The target is a bacterial protein containing a DUF1844 domain, and the sequence used here may cover only one domain of it. The binding site is mostly helical and mixes hydrophobic side chains with charged and polar ones. The binder is a nanobody, numbered sequentially along its chain rather than by an antibody convention. All structures and binding effects described here are computed, not measured.

Target sequence: MNEEMKNEEQKNSTEKKKEYKPPRFLELVLSVAAGALQALELGVPDKEGKKEKPNLELARYSIDMLELLRNKTNGNLEEEEERFMQEMLHQLRLRYVEAAKQSKEAK

Starting nanobody: QVQLQESGGGLVQAGGSLRLSCAVSGIAVSSTMNYWYRQAPGKQRELVAIIGYKGLALYADSAKGRFTISRDNTKNTVYLQMDNLKPEDTAVYYCNAYSGKDSYWGQGTQVTVSS

A model of the two together, with the target as the first chain:
């Protein structure tokens, strides 16, 4: 039983190759979540202390897009994938609420 | 051309700390969003933390309160500070840089947490 030695040799060989790695569902979810994150972080100050208002409309749209993806994949996800989507939605919604609250209080 | 190299993994006792580093060459990390993933034996990769272009961070519930993602644009390096480590944190940790068009991955660094 030399599976470990065989696997090590394949790993070393594969590590030197530039191979196409097809996306997994996780990467799709992250690409949609990234849109929401980018919209929310417009309100984060840059190095010079400059900031814009977060784009709450775009953030909401992106979060809704992720919810739509979750709904359309309902019953067709592995348990870990479903938990991941719920976790991302939860965290993004919390950040959205915080950004919306801070926008009102800055007045 | 673009390369990501993780380091800082190793064996640590439960309750201990590690700081992972992801040195990036070929692209400015200031132009990317960055992720840390982990993969335990027999499991799918799971998100640990994500940091946006301007530094807004999100964490998986399993990492929240214990892990901190950060980025040093002058050293072109992404970090994951891991505190209060648990045996279930044992995994290979990968960093990723997303340019909005392309995704780049490192080779991974092993973290092993003993009881």
């Amino acid at each position: 039983m030399n599976e470990e030695m065989k696997n090590e040799e394949q790993k070393n060989s594969t590590e030197k190759k530039k191979e196409y790695k097809p996306p997994r569902f996780l990467e799709l979810v992250l690409s949609v979540a990234a849109g929401a994150l980018q919209a929310l972080e417009l309100g984060v100050p840059d190095k010079e202390g400059k900031k814009e208002k977060p784009n709450l409309e775009l953030a909401r749209y992106s979060i809704d897009m992720l919810e739509l993806l979750r709904n359309k994949t309902n019953g067709n996800l592995e348990e870990e994938e479903e938990r991941f989507m719920q976790e991302m939605l939860h965290q993004l919604r919390l950040r959205y609420v915080e950004a919306a609250k801070q926008s009102k209080e800055a007045k | 051309q673009v390369q990501l190299q993780e380091s800082g993994g190793g064996l640590v006792q439960a309750g201990g700390s590690l700081r992972l580093s992801c040195a990036v060459s070929g692209i400015a990390v200031s132009s990317t969003m960055n992720y840390w993933y982990r993969q335990a034996p027999g499991k799918q990769r799971e998100l640990v933390a994500i940091i946006g272009y301007k530094g807004l961070a999100l964490y998986a519930d399993s990492a929240k309160g214990r892990f901190t993602i950060s980025r040093d644009n002058t050293k072109n390096t992404v970090y994951l500070q891991m505190d209060n480590l648990k045996p279930e944190d044992t995994a290979v940790y990968y960093c990723n840089a997303y340019s909005g068009k392309d995704s780049y991955w490192g080779q991974g660094t092993q973290v092993t947490v003993s009881s």

In the starting model, the nanobody's CDR2 loop lies against target Leu37, Glu41 and Arg95, while CDR1 and the framework cover target Leu30. Each mutant is compared with its parent, the best design up to that point.

## Mutant 1: positions 52 and 56

Changing Gly52 to Glu and Leu56 to Glu, both in CDR2, is expected to reduce affinity sharply. The parent's Leu56 rests against target Leu37, Leu40, Glu41 and Arg95, and Gly52 grazes Leu37 and Glu41. The mutant has no reliably modelled binding mode. Carboxylates plausibly suit neither the leucines nor the acidic Glu41, though either substitution could be responsible.

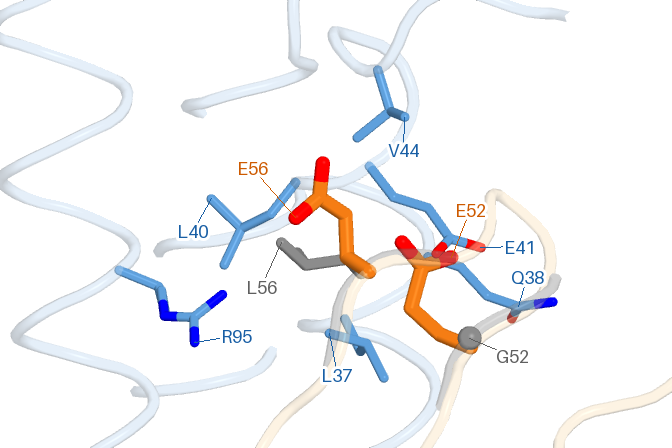
Gly52 to Glu and Leu56 to Glu on the parent's pose near target Leu37, Leu40, Glu41 and Arg95, with old side chains gray, new ones orange and target residues blue. Throughout, dashed lines are the polar contacts of just the one model drawn; the text counts only contacts that most of the models share.

## Mutant 2: position 58

Leu58 to His, in CDR2, brings a large predicted loss of affinity. The leucine contacts target Leu37, Leu92 and Arg95, whereas the histidine mutant cannot be placed with confidence. A polar ring is probably a poor substitute for an aliphatic side chain between two leucines.

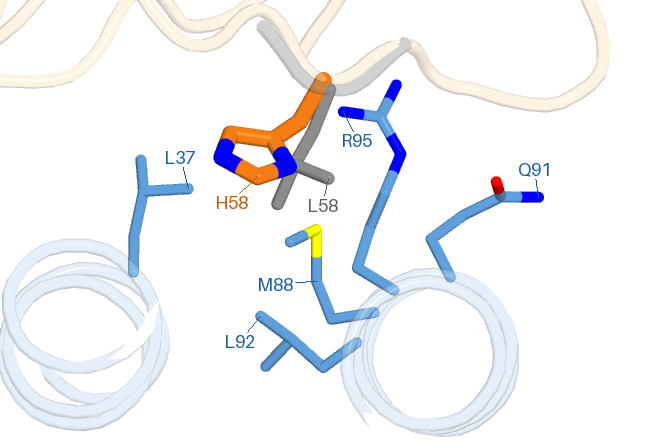
Leu58 to His on the parent's pose, with target Leu37, Met88, Leu92 and Arg95.

## Mutant 3: positions 56 and 59

With Leu56 to His and Tyr59 to Asp in CDR2, predicted affinity falls steeply, and no dependable complex emerges. Histidine puts polar atoms where Leu56 meets target Leu37 and Leu40. Tyr59 only brushes target Glu87 and Gln91, but an aspartate there might be repelled by Glu87.

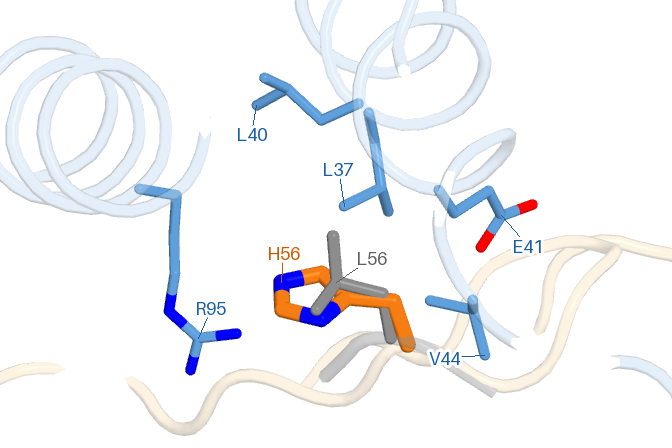
Leu56 to His on the parent's pose, beside target Leu37, Leu40, Glu41 and Arg95.

## Mutant 4: positions 55 and 57

The CDR2 pair Gly55 to Arg and Ala57 to Arg is expected to weaken binding greatly. In the parent, Gly55 skims target Glu41 and the Ala57 backbone hydrogen-bonds to target Arg95. The mutant's placement is uncertain. Losing glycine's flexibility may strain the loop, or the added positive charge may repel Arg95.

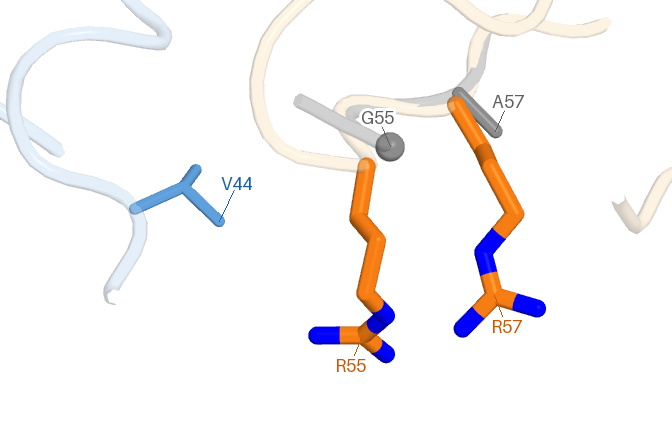
Gly55 to Arg and Ala57 to Arg on the parent's pose, with target Val44.

## Mutant 5: positions 35 and 55

Tyr35 to Pro in CDR1, with Gly55 to Phe in CDR2, is predicted to bind far more weakly and yields no trustworthy pose. Proline removes the ring that lies on target Leu30 and may distort the backbone. Phenylalanine adds bulk where glycine scarcely meets target Glu41. Their effects cannot be separated.

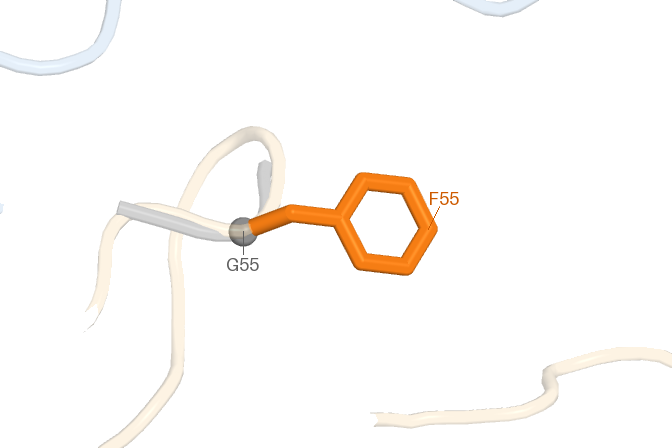
Gly55 to Phe on the parent's pose, with no target residue close enough to draw.

## Mutant 6: positions 54 and 56

A large drop in computed affinity follows Lys54 to Leu and Leu56 to Met, and the binding mode is left unresolved. The parent's Lys54, in CDR2, lies against target Glu41 and Val44, with a backbone hydrogen bond to Glu41. Leucine removes a positive charge beside that glutamate, while methionine, although hydrophobic, may fit target Leu37 and Leu40 differently.

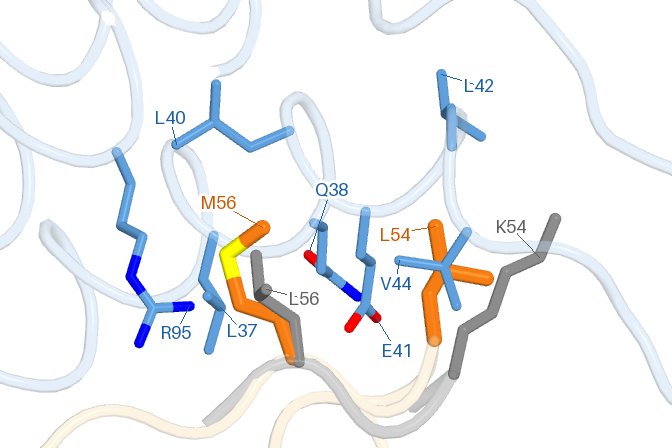
Lys54 to Leu and Leu56 to Met on the parent's pose, near target Leu37, Leu40, Glu41 and Val44.

## Mutant 7: position 59

Tyr59 to His is expected to enhance affinity. Where tyrosine makes only glancing contact with target Glu87 and Gln91, His59 forms a backbone hydrogen bond to Gln91. Because the bond involves the main chain, the smaller ring may act indirectly by letting this segment settle closer. This mutant becomes the parent.

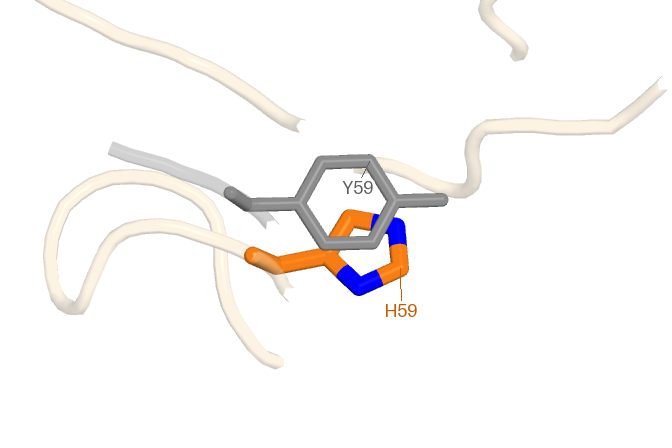
Tyr59 to His, with no target residue close enough to draw.

## Mutant 8: positions 56 and 98

Combining Leu56 to Gln with Tyr98 to Leu, in CDR3, greatly reduces expected affinity. The nanobody adopts a different pose. Residue 56 leaves target Leu37, Leu40, Glu41, Val44 and Arg95 for Phe84, and residue 98 moves from target Ser31 to Gln91 and Arg95. A polar amide may hold the original patch poorly, although the CDR3 substitution could also contribute.

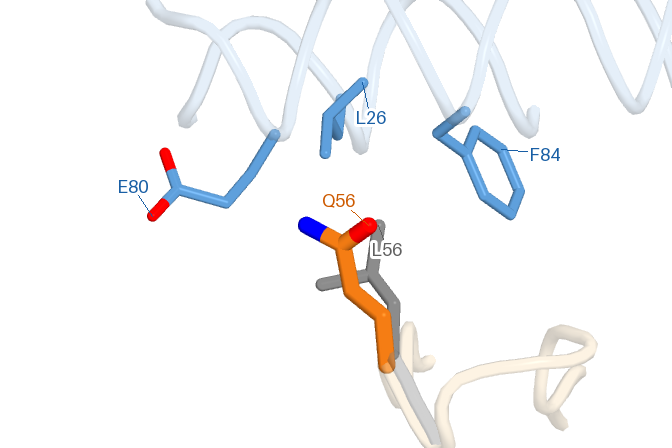
Leu56 to Gln, with the parent laid onto the new pose near target Leu26, Glu80 and Phe84.

## Mutant 9: position 58

Leu58 to Trp is expected to reduce affinity. Leucine sits among target Leu37, Gln91, Leu92 and Arg95, but tryptophan meets Leu30, Ser31 and Ala34 in a different pose. The indole is probably too large for the original space, so hydrophobicity alone seems insufficient here.

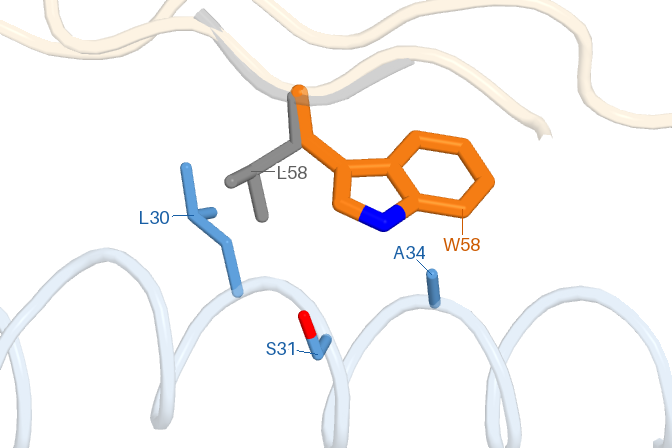
Leu58 to Trp, with the parent laid onto the new pose beside target Leu30, Ser31 and Ala34.

## Mutant 10: positions 53 and 54

Predicted binding is much weaker with Tyr53 to Gln and Lys54 to Ile, and no convincing arrangement is found. Both parent residues, in CDR2, make backbone hydrogen bonds to target Glu41, and Tyr53 also touches target Gln38. As in mutant 6, the charge at 54 is lost, again alongside another substitution.

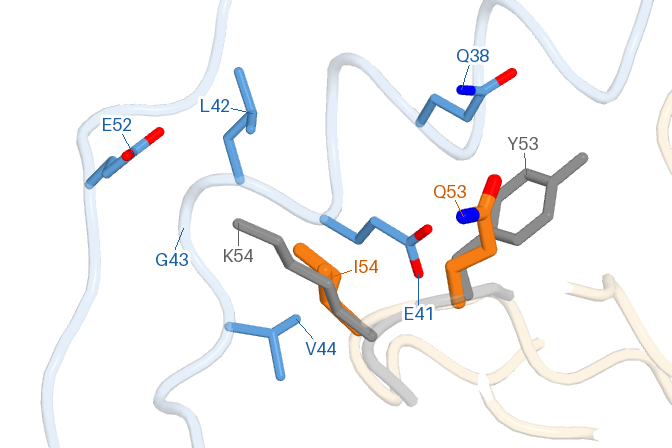
Tyr53 to Gln and Lys54 to Ile on the parent's pose, near target Gln38, Glu41 and Val44.

## Mutant 11: positions 53 and 101

Tyr53 to Lys, together with Lys101 to Ser in CDR3, raises the expected affinity. Lys53 gives up the contact with target Gln38 but keeps the backbone bond to Glu41. Residue 101 has no persistent target contact in either form. As the pose shifts, nanobody Gln44 gains a hydrogen bond to target Arg24, and nanobody Arg45 loses a salt bridge to target Glu80. Positive charge near Glu41 may help, though no salt bridge appears there and neither substitution is tested alone. Both pass into the new parent.

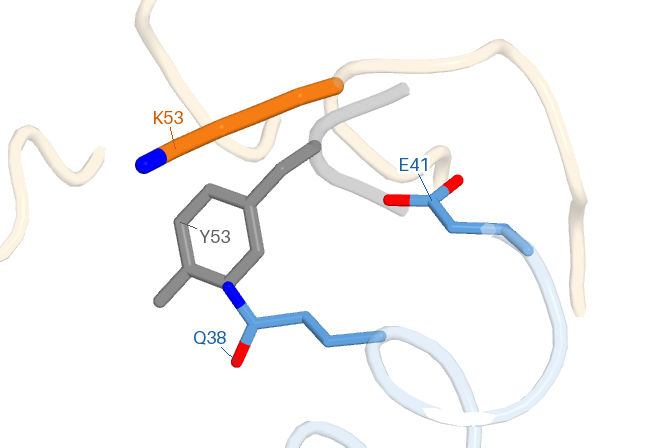
Tyr53 to Lys, with target Gln38 and Glu41.

## Mutant 12: positions 53 and 56

Lys53 to Arg with Leu56 to Ser is expected to cost a great deal of affinity. The pose shifts, but Arg53 retains the backbone bond to target Glu41. Ser56 hydrogen-bonds to Glu41 yet no longer reaches target Leu37, Leu40 or Arg95. Its polar contact apparently cannot replace the lost packing, though arginine may share the cost.

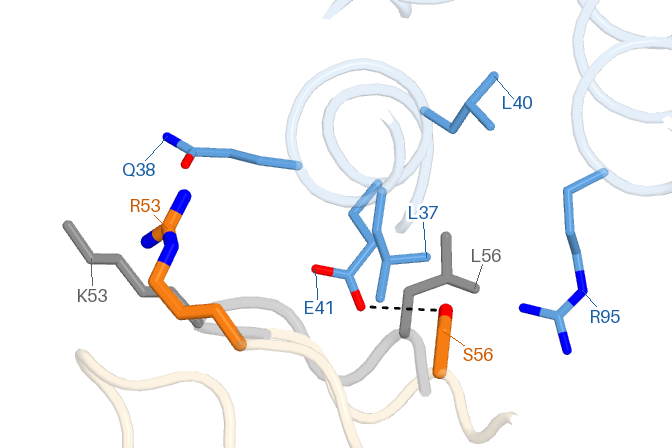
Lys53 to Arg and Leu56 to Ser, with target Leu37, Leu40, Glu41 and Arg95.

## Mutant 13: positions 56 and 57

Modelled affinity drops heavily with Leu56 to Ala and Ala57 to Pro. The backbone bonds to target Glu41 and Arg95 survive in a shifted pose, but Ala56 falls short of target Leu37, Leu40 and Arg95. This again suggests that side-chain bulk matters at 56, although proline may also constrain the loop.

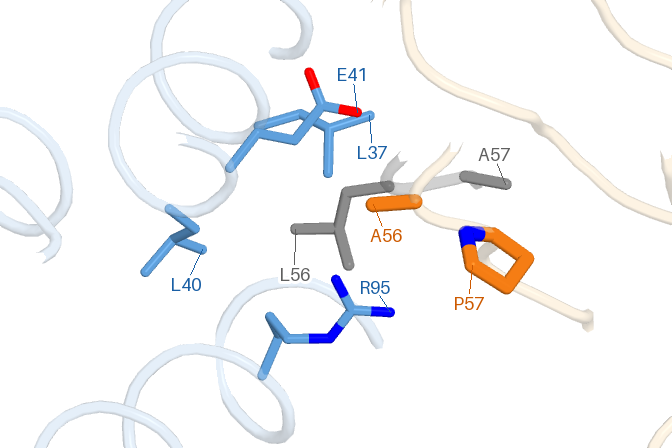
Leu56 to Ala and Ala57 to Pro, with target Leu37, Leu40, Glu41 and Arg95.

## Mutant 14: position 50

Ile50 to Val, in CDR2, lowers predicted affinity. Isoleucine lies against target Leu30, whereas valine only grazes Leu37. The pose shifts, and framework Gln44 and Arg45 lose their hold on target Arg24. One methylene group thus seems to help seat the wider interface.

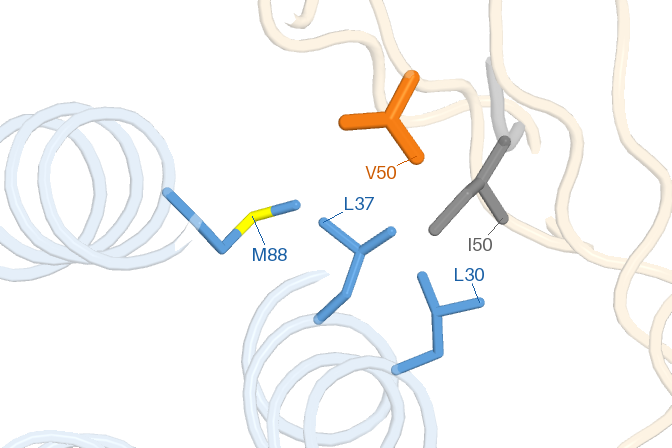
Ile50 to Val, with target Leu30, Leu37 and Met88.

## Mutant 15: position 57

Ala57 to Lys is expected to reduce affinity severely. The backbone bond to target Arg95 disappears, and in a different pose Lys57 finds no lasting partner. Its length, its charge near Arg95, or both may disfavor the parent's arrangement.

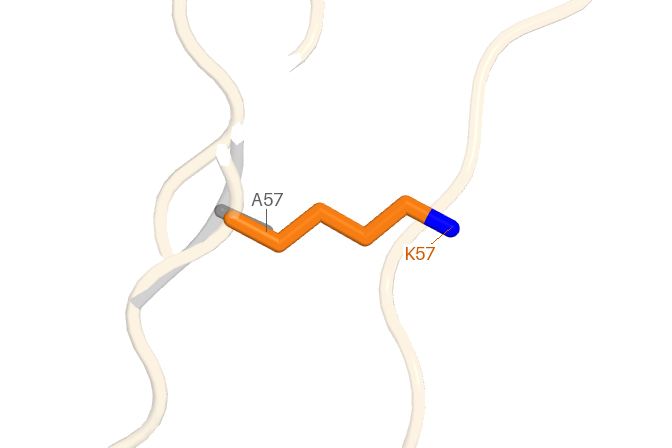
Ala57 to Lys, with the parent laid onto the new pose and no target residue close enough to draw.

## Mutant 16: position 53

For Lys53 to Trp, the predicted loss of affinity is large. Tryptophan keeps the backbone bond to target Glu41 and adds contact with Gln38, but the pose shifts and the framework contacts with target Arg24 are lost. As in mutant 11, lysine fares better than an aromatic ring, perhaps through its charge or flexibility.

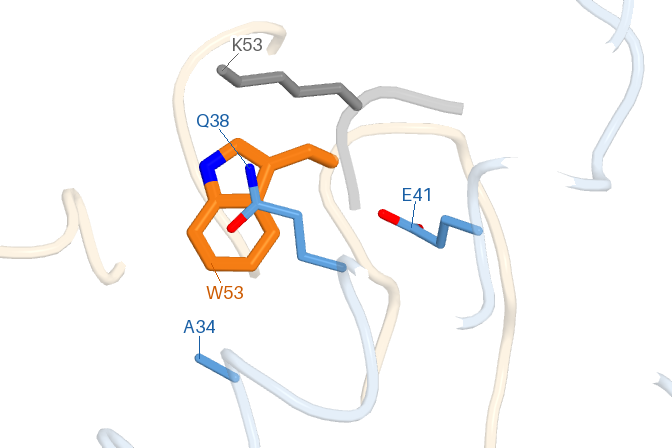
Lys53 to Trp, with target Ala34, Gln38 and Glu41.

## Mutant 17: positions 57 and 58

Ala57 to Leu and Leu58 to Ile together are expected to bind much less tightly. In the shifted pose, residue 57 loses its backbone bond to target Arg95 and merely brushes it. Ile58 keeps target Leu37 and Gln91 but loses Met88 and Leu92. Extra bulk at 57 or branching nearer the backbone at 58 could explain the result.

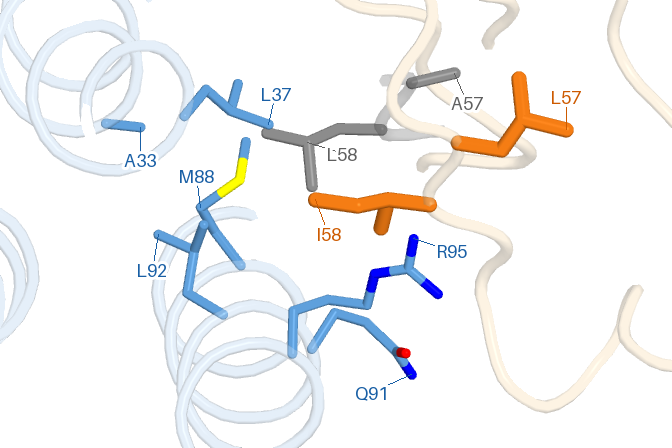
Ala57 to Leu and Leu58 to Ile, with target Leu37, Met88, Gln91, Leu92 and Arg95.

## Mutant 18: positions 56 and 98

Leu56 to Trp with Tyr98 to Arg is expected to enhance affinity. Trp56 preserves the contacts with target Leu37, Leu40, Glu41 and Arg95, and extends to Val44, Glu98 and Ala99. Nanobody Arg98 forms a salt bridge with target Glu27, where tyrosine has no stable partner in the parent. Broader packing and the new charge pair may both contribute, and both substitutions are kept.

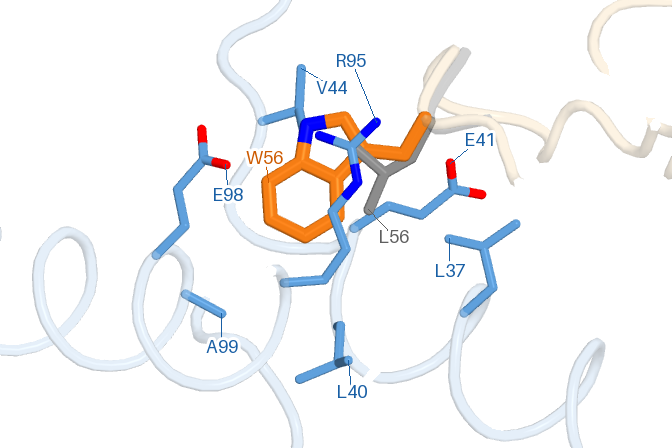
Leu56 to Trp, with target Leu37, Leu40, Glu41, Val44, Arg95, Glu98 and Ala99.

## What the target asks of a binder

Mutant 18 is the best design overall, with a confidently modelled interface and much higher predicted affinity than the starting nanobody. It carries Tyr53 to Lys, Leu56 to Trp, Tyr59 to His, Tyr98 to Arg and Lys101 to Ser.

Final nanobody: QVQLQESGGGLVQAGGSLRLSCAVSGIAVSSTMNYWYRQAPGKQRELVAIIGKKGWALHADSAKGRFTISRDNTKNTVYLQMDNLKPEDTAVYYCNARSGSDSYWGQGTQVTVSS

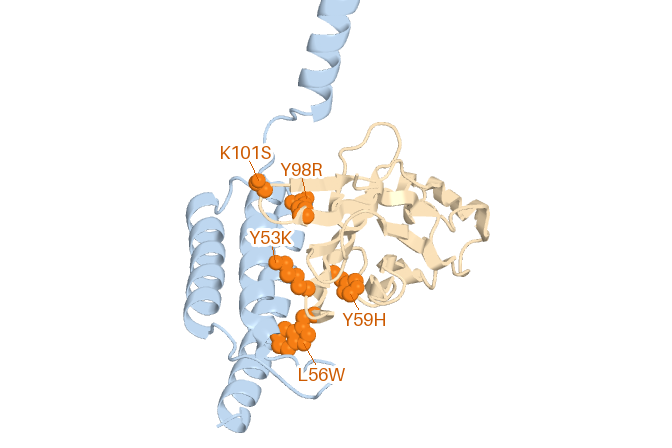
The final complex, with the target pale blue, the nanobody pale orange and side chains that differ from the start as orange spheres.

The predictions favor an interface centered on CDR2. Position 56 appears to suit a broad hydrophobic ring spanning target Leu37, Leu40, Val44 and Arg95, although every substitution there has a companion. Position 58 prefers leucine, against target Leu37, Met88 and Leu92. Ile50 covers target Leu30 together with nanobody Tyr35, Tyr37 and Leu47.

Backbone hydrogen bonds run from nanobody residues 53 to 56 to target Glu41, from Ala57 to target Arg95, and from His59 to target Gln91. The favored loop has lysines at 53 and 54, glycines at 52 and 55, alanine at 57 and histidine at 59. Around it, nanobody Arg98, Asp61 and Lys64 pair with target Glu27, Arg83 and Glu87, respectively.

The predictions argue against small or polar side chains at 56, larger ones at 57, rings at 58, tryptophan at 53 and a shorter side chain at 50.